# Residue-level changes in a helical minibinder against a YdhG-like domain from Gracilibacillus

## The target surface and the two binder helices

The target is a YdhG-like domain-containing protein from Gracilibacillus. The surface covered by the binder combines strands and loops: an aromatic, largely apolar area, a glycine-containing loop with exposed backbone, and a positively charged arginine near the edge. The binder is a minibinder of 69 residues, most of them in helices. All structures and effects described here are computed by a structural model and, though plausible, have not been tested by measurement.

Target sequence: MSKESVEQYIEKHPKNIQEITVNLRQLILNTSSEWTEEIKWGMPSYSINKNICYLQASKNHVNLGFYHGAQLEDPHNLLGGTGKQMRHIRVKKMEDIDEDSLKLYVKNAIQLDQS

Starting binder sequence: SDDFEGMSEEEIEIHAQDELATLYAMLKEAKNDPEARAMIKANARSMLESFKKRGNEKLVKQALELLAQ

The predicted pose of the binder on its target:
Amino acid sequence: MSKESVEQYIEKHPKNIQEITVNLRQLILNTSSEWTEEIKWGMPSYSINKNICYLQASKNHVNLGFYHGAQLEDPHNLLGGTGKQMRHIRVKKMEDIDEDSLKLYVKNAIQLDQS
Amino acid sequence: SDDFEGMSEEEIEIHAQDELATLYAMLKEAKNDPEARAMIKANARSMLESFKKRGNEKLVKQALELLAQ
């Protein structure tokens, strides 16, 4: 059995979804030098001390998910989800990416991991 | 704030189905990881209670099926 790389994960999706996923991946990686990036649950997952966030690409959108998202402030009303802790931001197109807003959510999630 | 603040009922259902699909995929990958399975199921149980409170019988059934995995 071979393990899927993050690059292989991205490449199996439509081109517009690849573009969104690559952009979100870079956005995450640019927020810290301490990330461990690996495939977990069949998706790119990001941890420093614990699991912090993940990328789930689908046919028509990409979710930027937060394992402990129920504890995040939601100043821009971007978080969806009804689970105990997990929340996500749905990105349907490149125009949905407000880099400063999404970096704020990722940086706040890093803070939760460190507290 | 509550989980549904600022969302229409249709938006809530779309997000709920997307989250269930994510949890189902995670659960399939976590067959040999009891800690991960417990975390996934805890999220699904919270969703189940929310769906019951809102009276969404379809989502209740879907969450129960996930929990039976």

On the target, Trp41, Gly42, Met43, Tyr54 and Tyr67 form most of the aromatic and apolar area. The loop from Gly81 to Met86 lies beside it, and Gln56, His61, His68 and Arg90 add polar character. Binder helix 1 includes residues 15 to 29, and helix 2 includes residues 36 to 50. The starting design, which is the first baseline, has no reliably predicted placement on this surface, so its contacts cannot be described.

## Helix 2 near the Thr82 to Lys84 loop

The Ser46 to Val variant, in binder helix 2, ranks about the same as the baseline. Valine replaces a small polar side chain with an apolar one, but neither version has a dependable placement, so no contact explains the result. The baseline is kept.

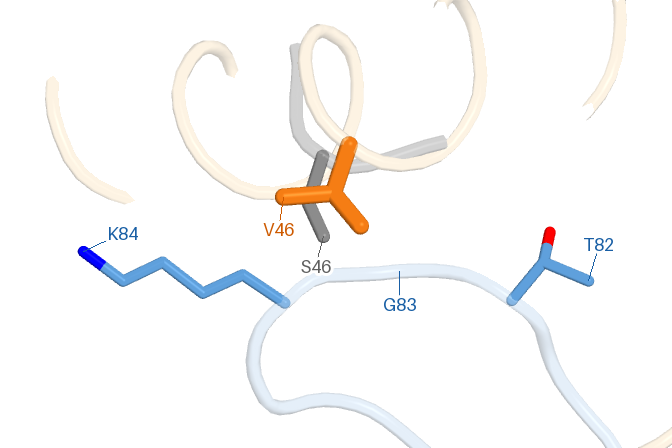
Close-up of Ser46 to Val in the binder, with the old side chain gray, the new one orange, and target residues Thr82, Gly83 and Lys84 blue. Each close-up shows one of several predicted models, with close polar atoms joined by dashes; only those that persist from model to model count as bonds in the text.

Ala42 to Glu, also in helix 2, leaves the ranking essentially unchanged. The mutation adds length and negative charge, yet the model again gives no trustworthy contacts before or after. The baseline stays as it was.

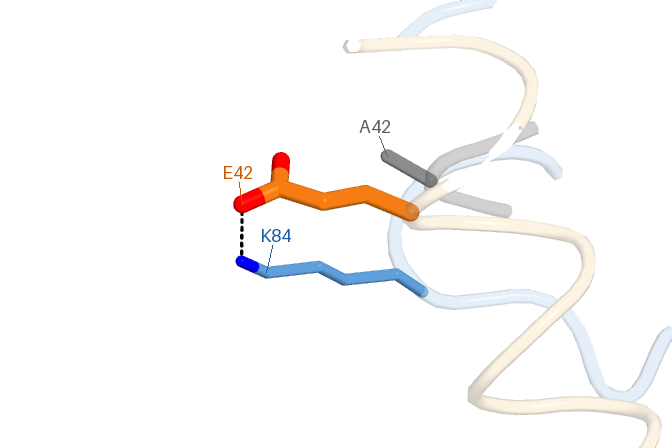
Close-up of Ala42 to Glu in the binder, with target residue Lys84.

With Ser50 to Met, further along helix 2, the variant is level with the baseline. A long apolar side chain takes the place of a short polar one, and without a settled pose its effect at the interface remains unexplained. This mutation is not carried forward.

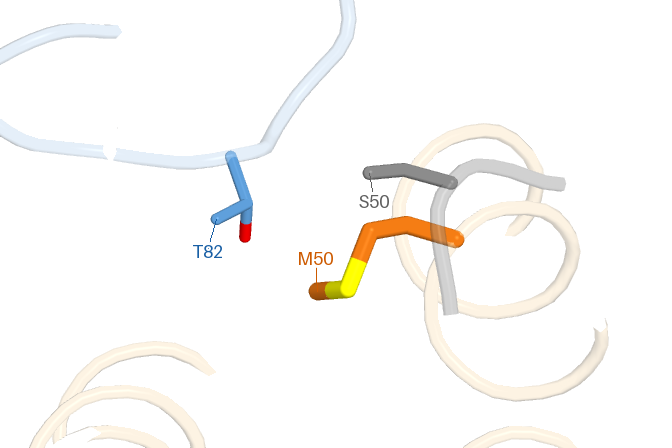
Close-up of Ser50 to Met in the binder, with target residue Thr82.

## Met26 in helix 1 and the pair at 15 and 43

Met26 to Pro, in binder helix 1, ranks worse. No reliable contacts are available for either version, but proline fits poorly within a helix, so disruption of the helix is a likely reason. The baseline remains in place.

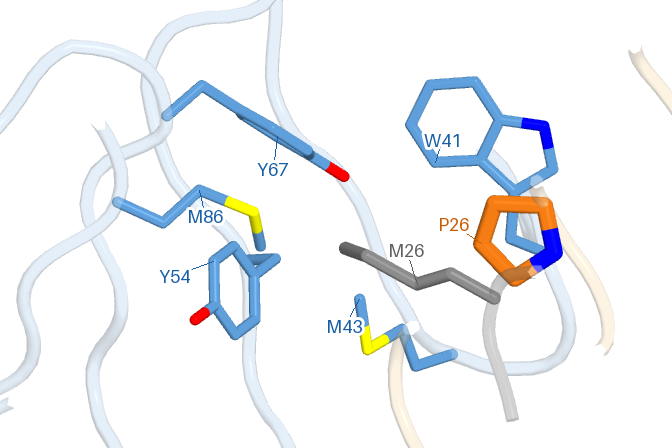
Close-up of Met26 to Pro in the binder, with target residues Trp41, Met43, Tyr54, Tyr67 and Met86.

The next variant joins His15 to Ala in helix 1 with Asn43 to Asp in helix 2, and it ranks better. The old contacts are unknown. In the new model, Ala15 only grazes target Arg90, while Asp43 lies against Gly83, Lys84 and Met86 and its side chain hydrogen-bonds to the backbone of Lys84, Gln85 and Met86. A short polar side chain probably suits this exposed backbone, but the two mutations came together and the gain cannot be assigned to either. The pair becomes the new baseline.

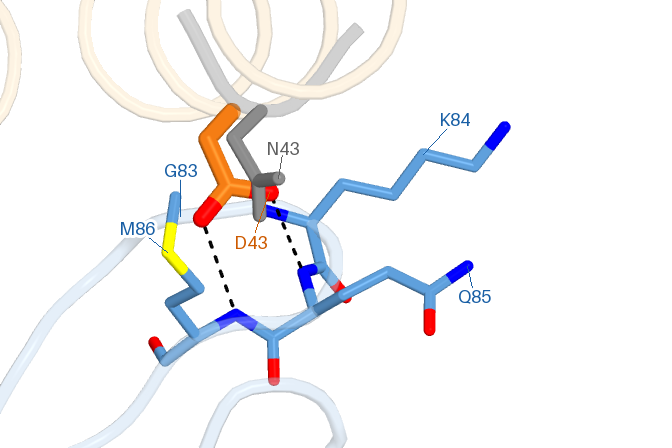
Close-up of Asn43 to Asp in the binder, with target residues Gly83, Lys84, Gln85 and Met86.

## The polar edge and the Lys84 to Met86 backbone

A variant with Asp18 to Gln and Glu29 to Thr, both in helix 1, is predicted to bind more weakly. In the baseline, Asp18 forms a salt bridge with target Arg90 and hydrogen bonds to His61 and Asn63, while Glu29 rests against Trp41 and Gly42. The variant has no dependable placement. Losing the negative charge opposite Arg90 may contribute, but the two mutations are not separated. The baseline is unchanged.

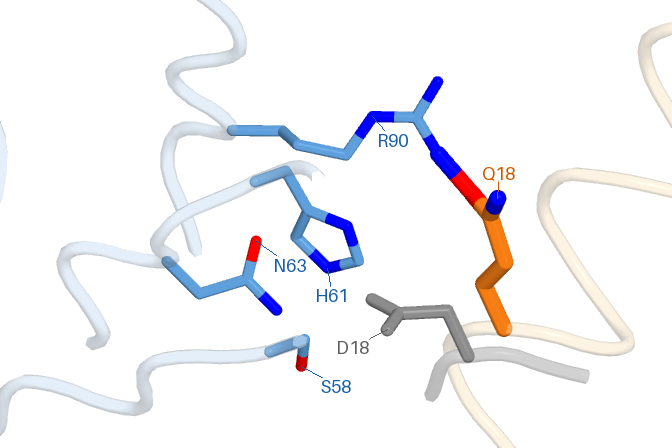
Close-up of Asp18 to Gln in the binder, with target residues Ser58, His61, Asn63 and Arg90.

Asp43 to Val, in helix 2, ranks far worse. Asp43 had been touching Gly83, Lys84 and Met86 and hydrogen-bonding to the backbone of Lys84, Gln85 and Met86; with Val43 the model no longer finds a reliable pose. Valine's side chain cannot form hydrogen bonds, which probably accounts for much of the loss. Asp43 is retained.

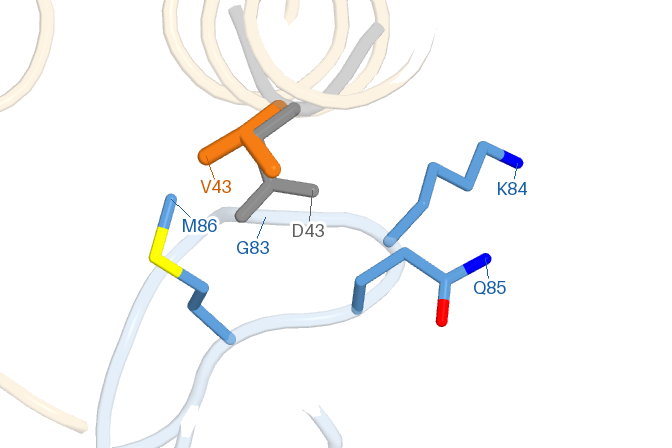
Close-up of Asp43 to Val in the binder, with target residues Gly83, Lys84, Gln85 and Met86.

## Residue 22 near Gln56 and residue 47 near Thr82

Thr22 to Ala, in helix 1, is expected to give a stronger binder. The threonine side chain touches and hydrogen-bonds to target Gln56; after the mutation, the binder's own backbone at Ala22 makes a hydrogen bond to Gln56. Elsewhere, Met26 now meets Tyr54 and Met39 reaches Tyr67 and Gln85, while Asp18 loses its hydrogen bond to Asn63. The smaller alanine may allow a closer fit that favors these methionine contacts. This variant becomes the baseline.

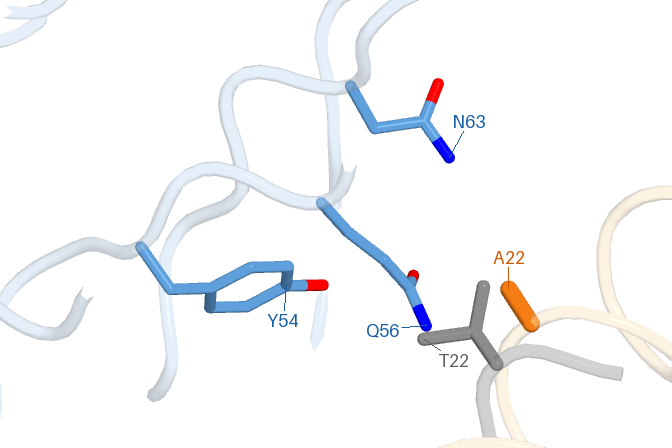
Close-up of Thr22 to Ala in the binder, with target residues Tyr54, Gln56 and Asn63.

Met47 to Val, in helix 2, also ranks better. Both side chains sit against target Thr82, so the direct contact is preserved. Asp18 gains contact with His61 and Ser50 with Thr82, whereas Met39 no longer touches Gln85. These modest exchanges do not clearly explain the improvement. Val47 is carried forward in the new baseline.

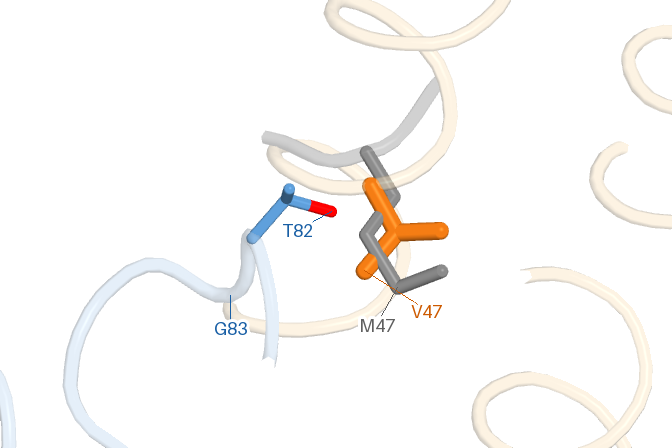
Close-up of Met47 to Val in the binder, with target residues Thr82 and Gly83.

## Arg90, the connecting loop and the N-terminal segment

Combining Ala15 to Asp in helix 1 with Lys31 to Pro in the loop after it gives a variant that ranks worse. Asp15 gains a salt bridge with target Arg90, where Ala15 made only a marginal contact, and residue 31 has no lasting contact in either version. Meanwhile, Met26 leaves Tyr54 and Ile40 leaves Trp41. Loss of this apolar contact may outweigh the added charge pairing, although the pair does not show which mutation is responsible. The baseline is kept.

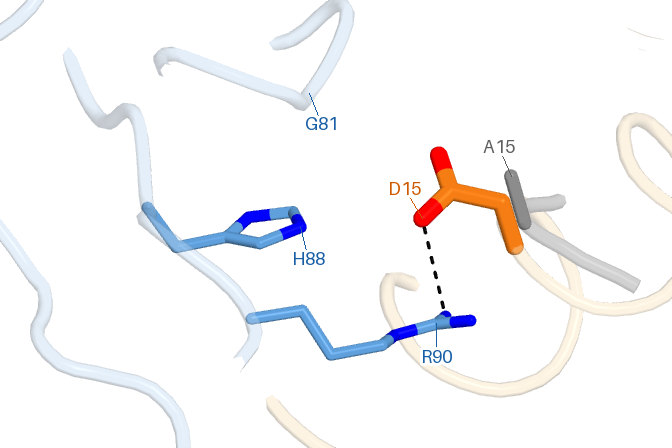
Close-up of Ala15 to Asp in the binder, with target residues Gly81, His88 and Arg90.

Phe4 to Ile, in the N-terminal loop, is paired with Ser50 to Gly in helix 2, and the variant ranks about the same. Phe4 had a slight contact with Thr82 and Ser50 a fuller one; Ile4 and Gly50 have no steady contact, and Asp18 also leaves His61. These contacts may add little, although opposing effects of the two mutations cannot be excluded. Neither is adopted.

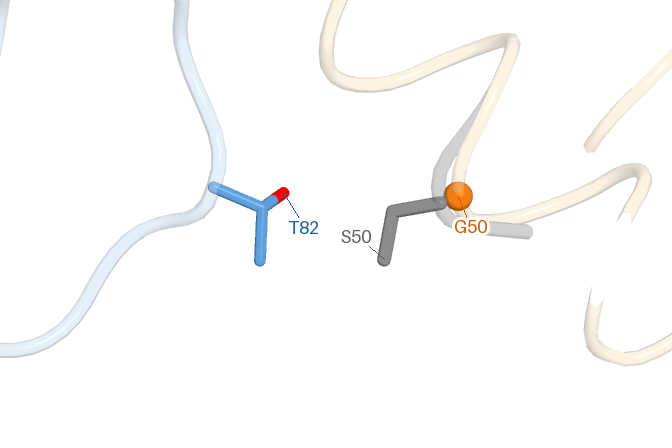
Close-up of Ser50 to Gly in the binder, with target residue Thr82.

## The aromatic patch around Trp41

Ala36 to Asn, in helix 2, is predicted to bind much more weakly. Ala36 rests on target Trp41, but Asn36 has no steady contact. Asp18 gains hydrogen bonds to His61 and Asn63, plus one from its backbone to Gln56. Against this, Glu19 loses its hydrogen bond to the Gly83 backbone, Ala22 its backbone hydrogen bond to Gln56, and Met26 its contact with Met43. A larger, polar side chain is probably a poor match for the space beside Trp41. Ala36 stays in the baseline.

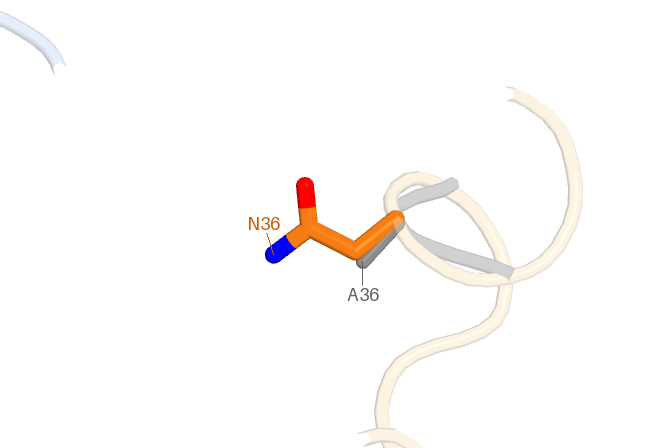
Close-up of Ala36 to Asn, with the old binder laid onto the new pose and no target residue close enough to be drawn.

Met39 to Phe, in helix 2, ranks better. Met39 touches target Trp41 and Tyr67; Phe39 keeps both and also reaches His68, Gln85 and Met86. A broad aromatic ring seems well suited to this partly aromatic patch. The variant becomes the baseline.

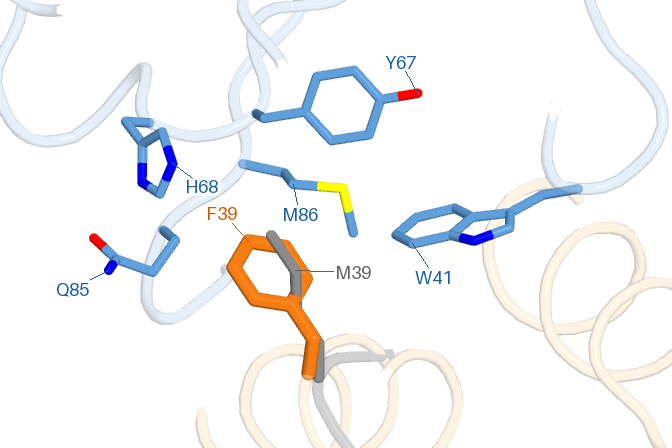
Close-up of Met39 to Phe in the binder, with target residues Trp41, Tyr67, His68, Gln85 and Met86.

## Contacts around Thr82

With Phe4 to Tyr in the N-terminal loop, the ranking barely moves. Phe4 has no steady contact in the current baseline, whereas Tyr4 and neighboring Asp3 both touch target Thr82. These additions bring no evident predicted benefit, perhaps because they lie at the margin of the interface. Phe4 is kept.

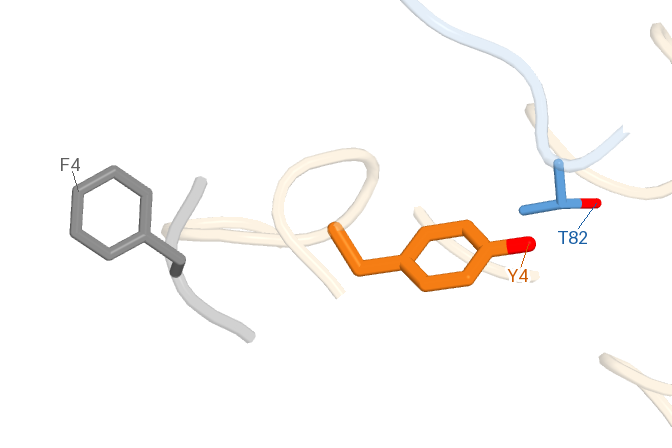
Close-up of Phe4 to Tyr in the binder, with the old binder laid onto the new pose and target residue Thr82 drawn.

Glu19 to Arg, in helix 1, is expected to be a far weaker binder. Glu19 touches target Gly81 and hydrogen-bonds to both the side chain and the backbone of Thr82. Arg19 instead lies against His88. Ser50 gains a hydrogen bond to Thr82, but this does not rescue the ranking. The longer side chain with reversed charge probably cannot replace glutamate's role here. Glu19 remains.

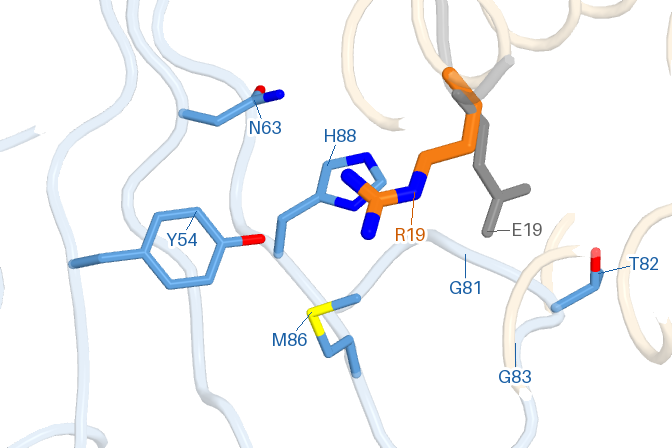
Close-up of Glu19 to Arg in the binder, with target residues Tyr54, Asn63, Gly81, Thr82, Gly83, Met86 and His88.

## Return to the aromatic patch and the helix faces

Phe39 to Leu, in helix 2, ranks worse. Phe39 spans target Trp41, Tyr67, His68, Gln85 and Met86, while Leu39 retains only Trp41. Asp43 gains contact with Lys84, which does not make up the difference. Leucine's smaller, non-aromatic side chain probably covers too little of the patch. The baseline keeps Phe39.

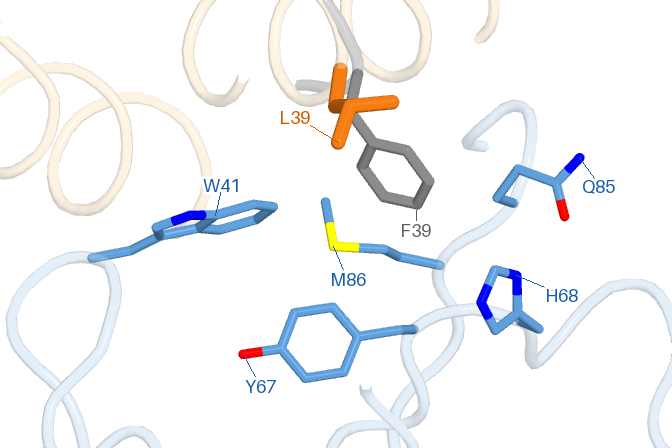
Close-up of Phe39 to Leu in the binder, with target residues Trp41, Tyr67, His68, Gln85 and Met86.

Ala21 to Ser, in helix 1, makes no appreciable difference to the ranking. Neither side chain has a steady target contact, so a small change in polarity here is likely to matter little. Ala21 stays.

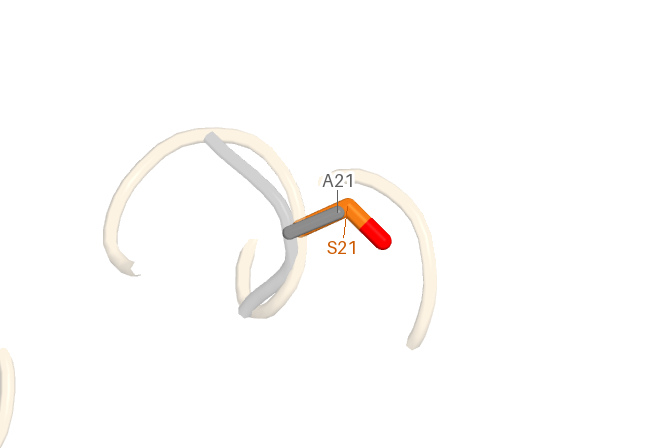
Close-up of Ala21 to Ser in the binder, with no target residue close enough to be drawn.

Glu29 to Asp, in helix 1, ranks level with the baseline. Both side chains rest against target Trp41 and Gly42, and both carry a negative charge, so the shorter residue appears to be an adequate substitute. The baseline is unchanged.

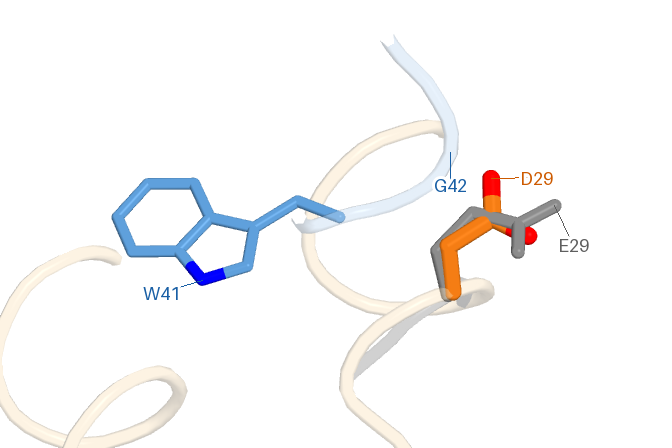
Close-up of Glu29 to Asp in the binder, with target residues Trp41 and Gly42.

Ala16 to Ser in helix 1 and Asp43 to Asn in helix 2 are tested together, and the variant ranks about the same. Residue 16 has no steady contact in either version. Asn43 keeps the side-chain hydrogen bonds to the backbone of Lys84, Gln85 and Met86 and the contacts with Gly83 and Met86, while adding Lys84. Hydrogen-bonding ability may therefore matter more than charge at position 43. The baseline is not replaced.

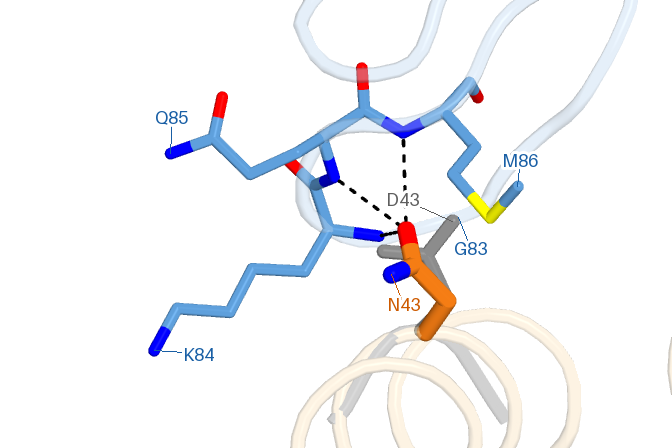
Close-up of Asp43 to Asn in the binder, with target residues Gly83, Lys84, Gln85 and Met86.

## The best design and what the target favors

The best design is the baseline carrying His15 to Ala, Thr22 to Ala, Met39 to Phe, Asn43 to Asp and Met47 to Val. It ranks far better than the starting design and has a confidently predicted interface.

Final binder sequence: SDDFEGMSEEEIEIAAQDELAALYAMLKEAKNDPEARAFIKADARSVLESFKKRGNEKLVKQALELLAQ

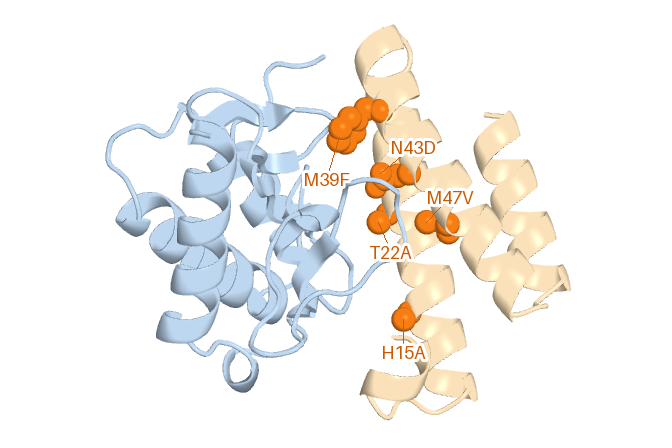
The whole final complex, with the target pale blue, the binder pale orange, and the side chains that differ from the start shown as orange spheres.

The predictions favor an apolar, partly aromatic center facing target Trp41, Tyr67 and Met86. Binder position 39 favors phenylalanine over both methionine and leucine, and position 36 needs a small apolar residue such as alanine rather than asparagine. Met26 and Ile40 complete this center, although Ile40 was never varied and proline at 26 was tried only before a reliable pose existed.

Around it, the target wants polar side chains at particular places. Position 43 favors a short one that can hydrogen-bond to the Lys84 to Met86 backbone: aspartate and asparagine appear comparable, while valine is strongly disfavored. Glutamate at 19 suits Gly81 and Thr82, and arginine there is best avoided. Asp18 pairs with Arg90, but its importance is less certain because it was changed only together with Glu29, where aspartate also serves.

Alanine at 22 and valine at 47 are favored over the larger residues they replaced. Positions 4, 21 and 50 appear tolerant of the changes tried, though some were paired or made before a pose was settled. Ser46 hydrogen-bonds to the Thr82 backbone in the final model, but its replacement was tested only in the starting design, so its value remains open. An added negative charge at 15 should not be assumed to help: it gained a salt bridge, yet its paired variant ranked worse.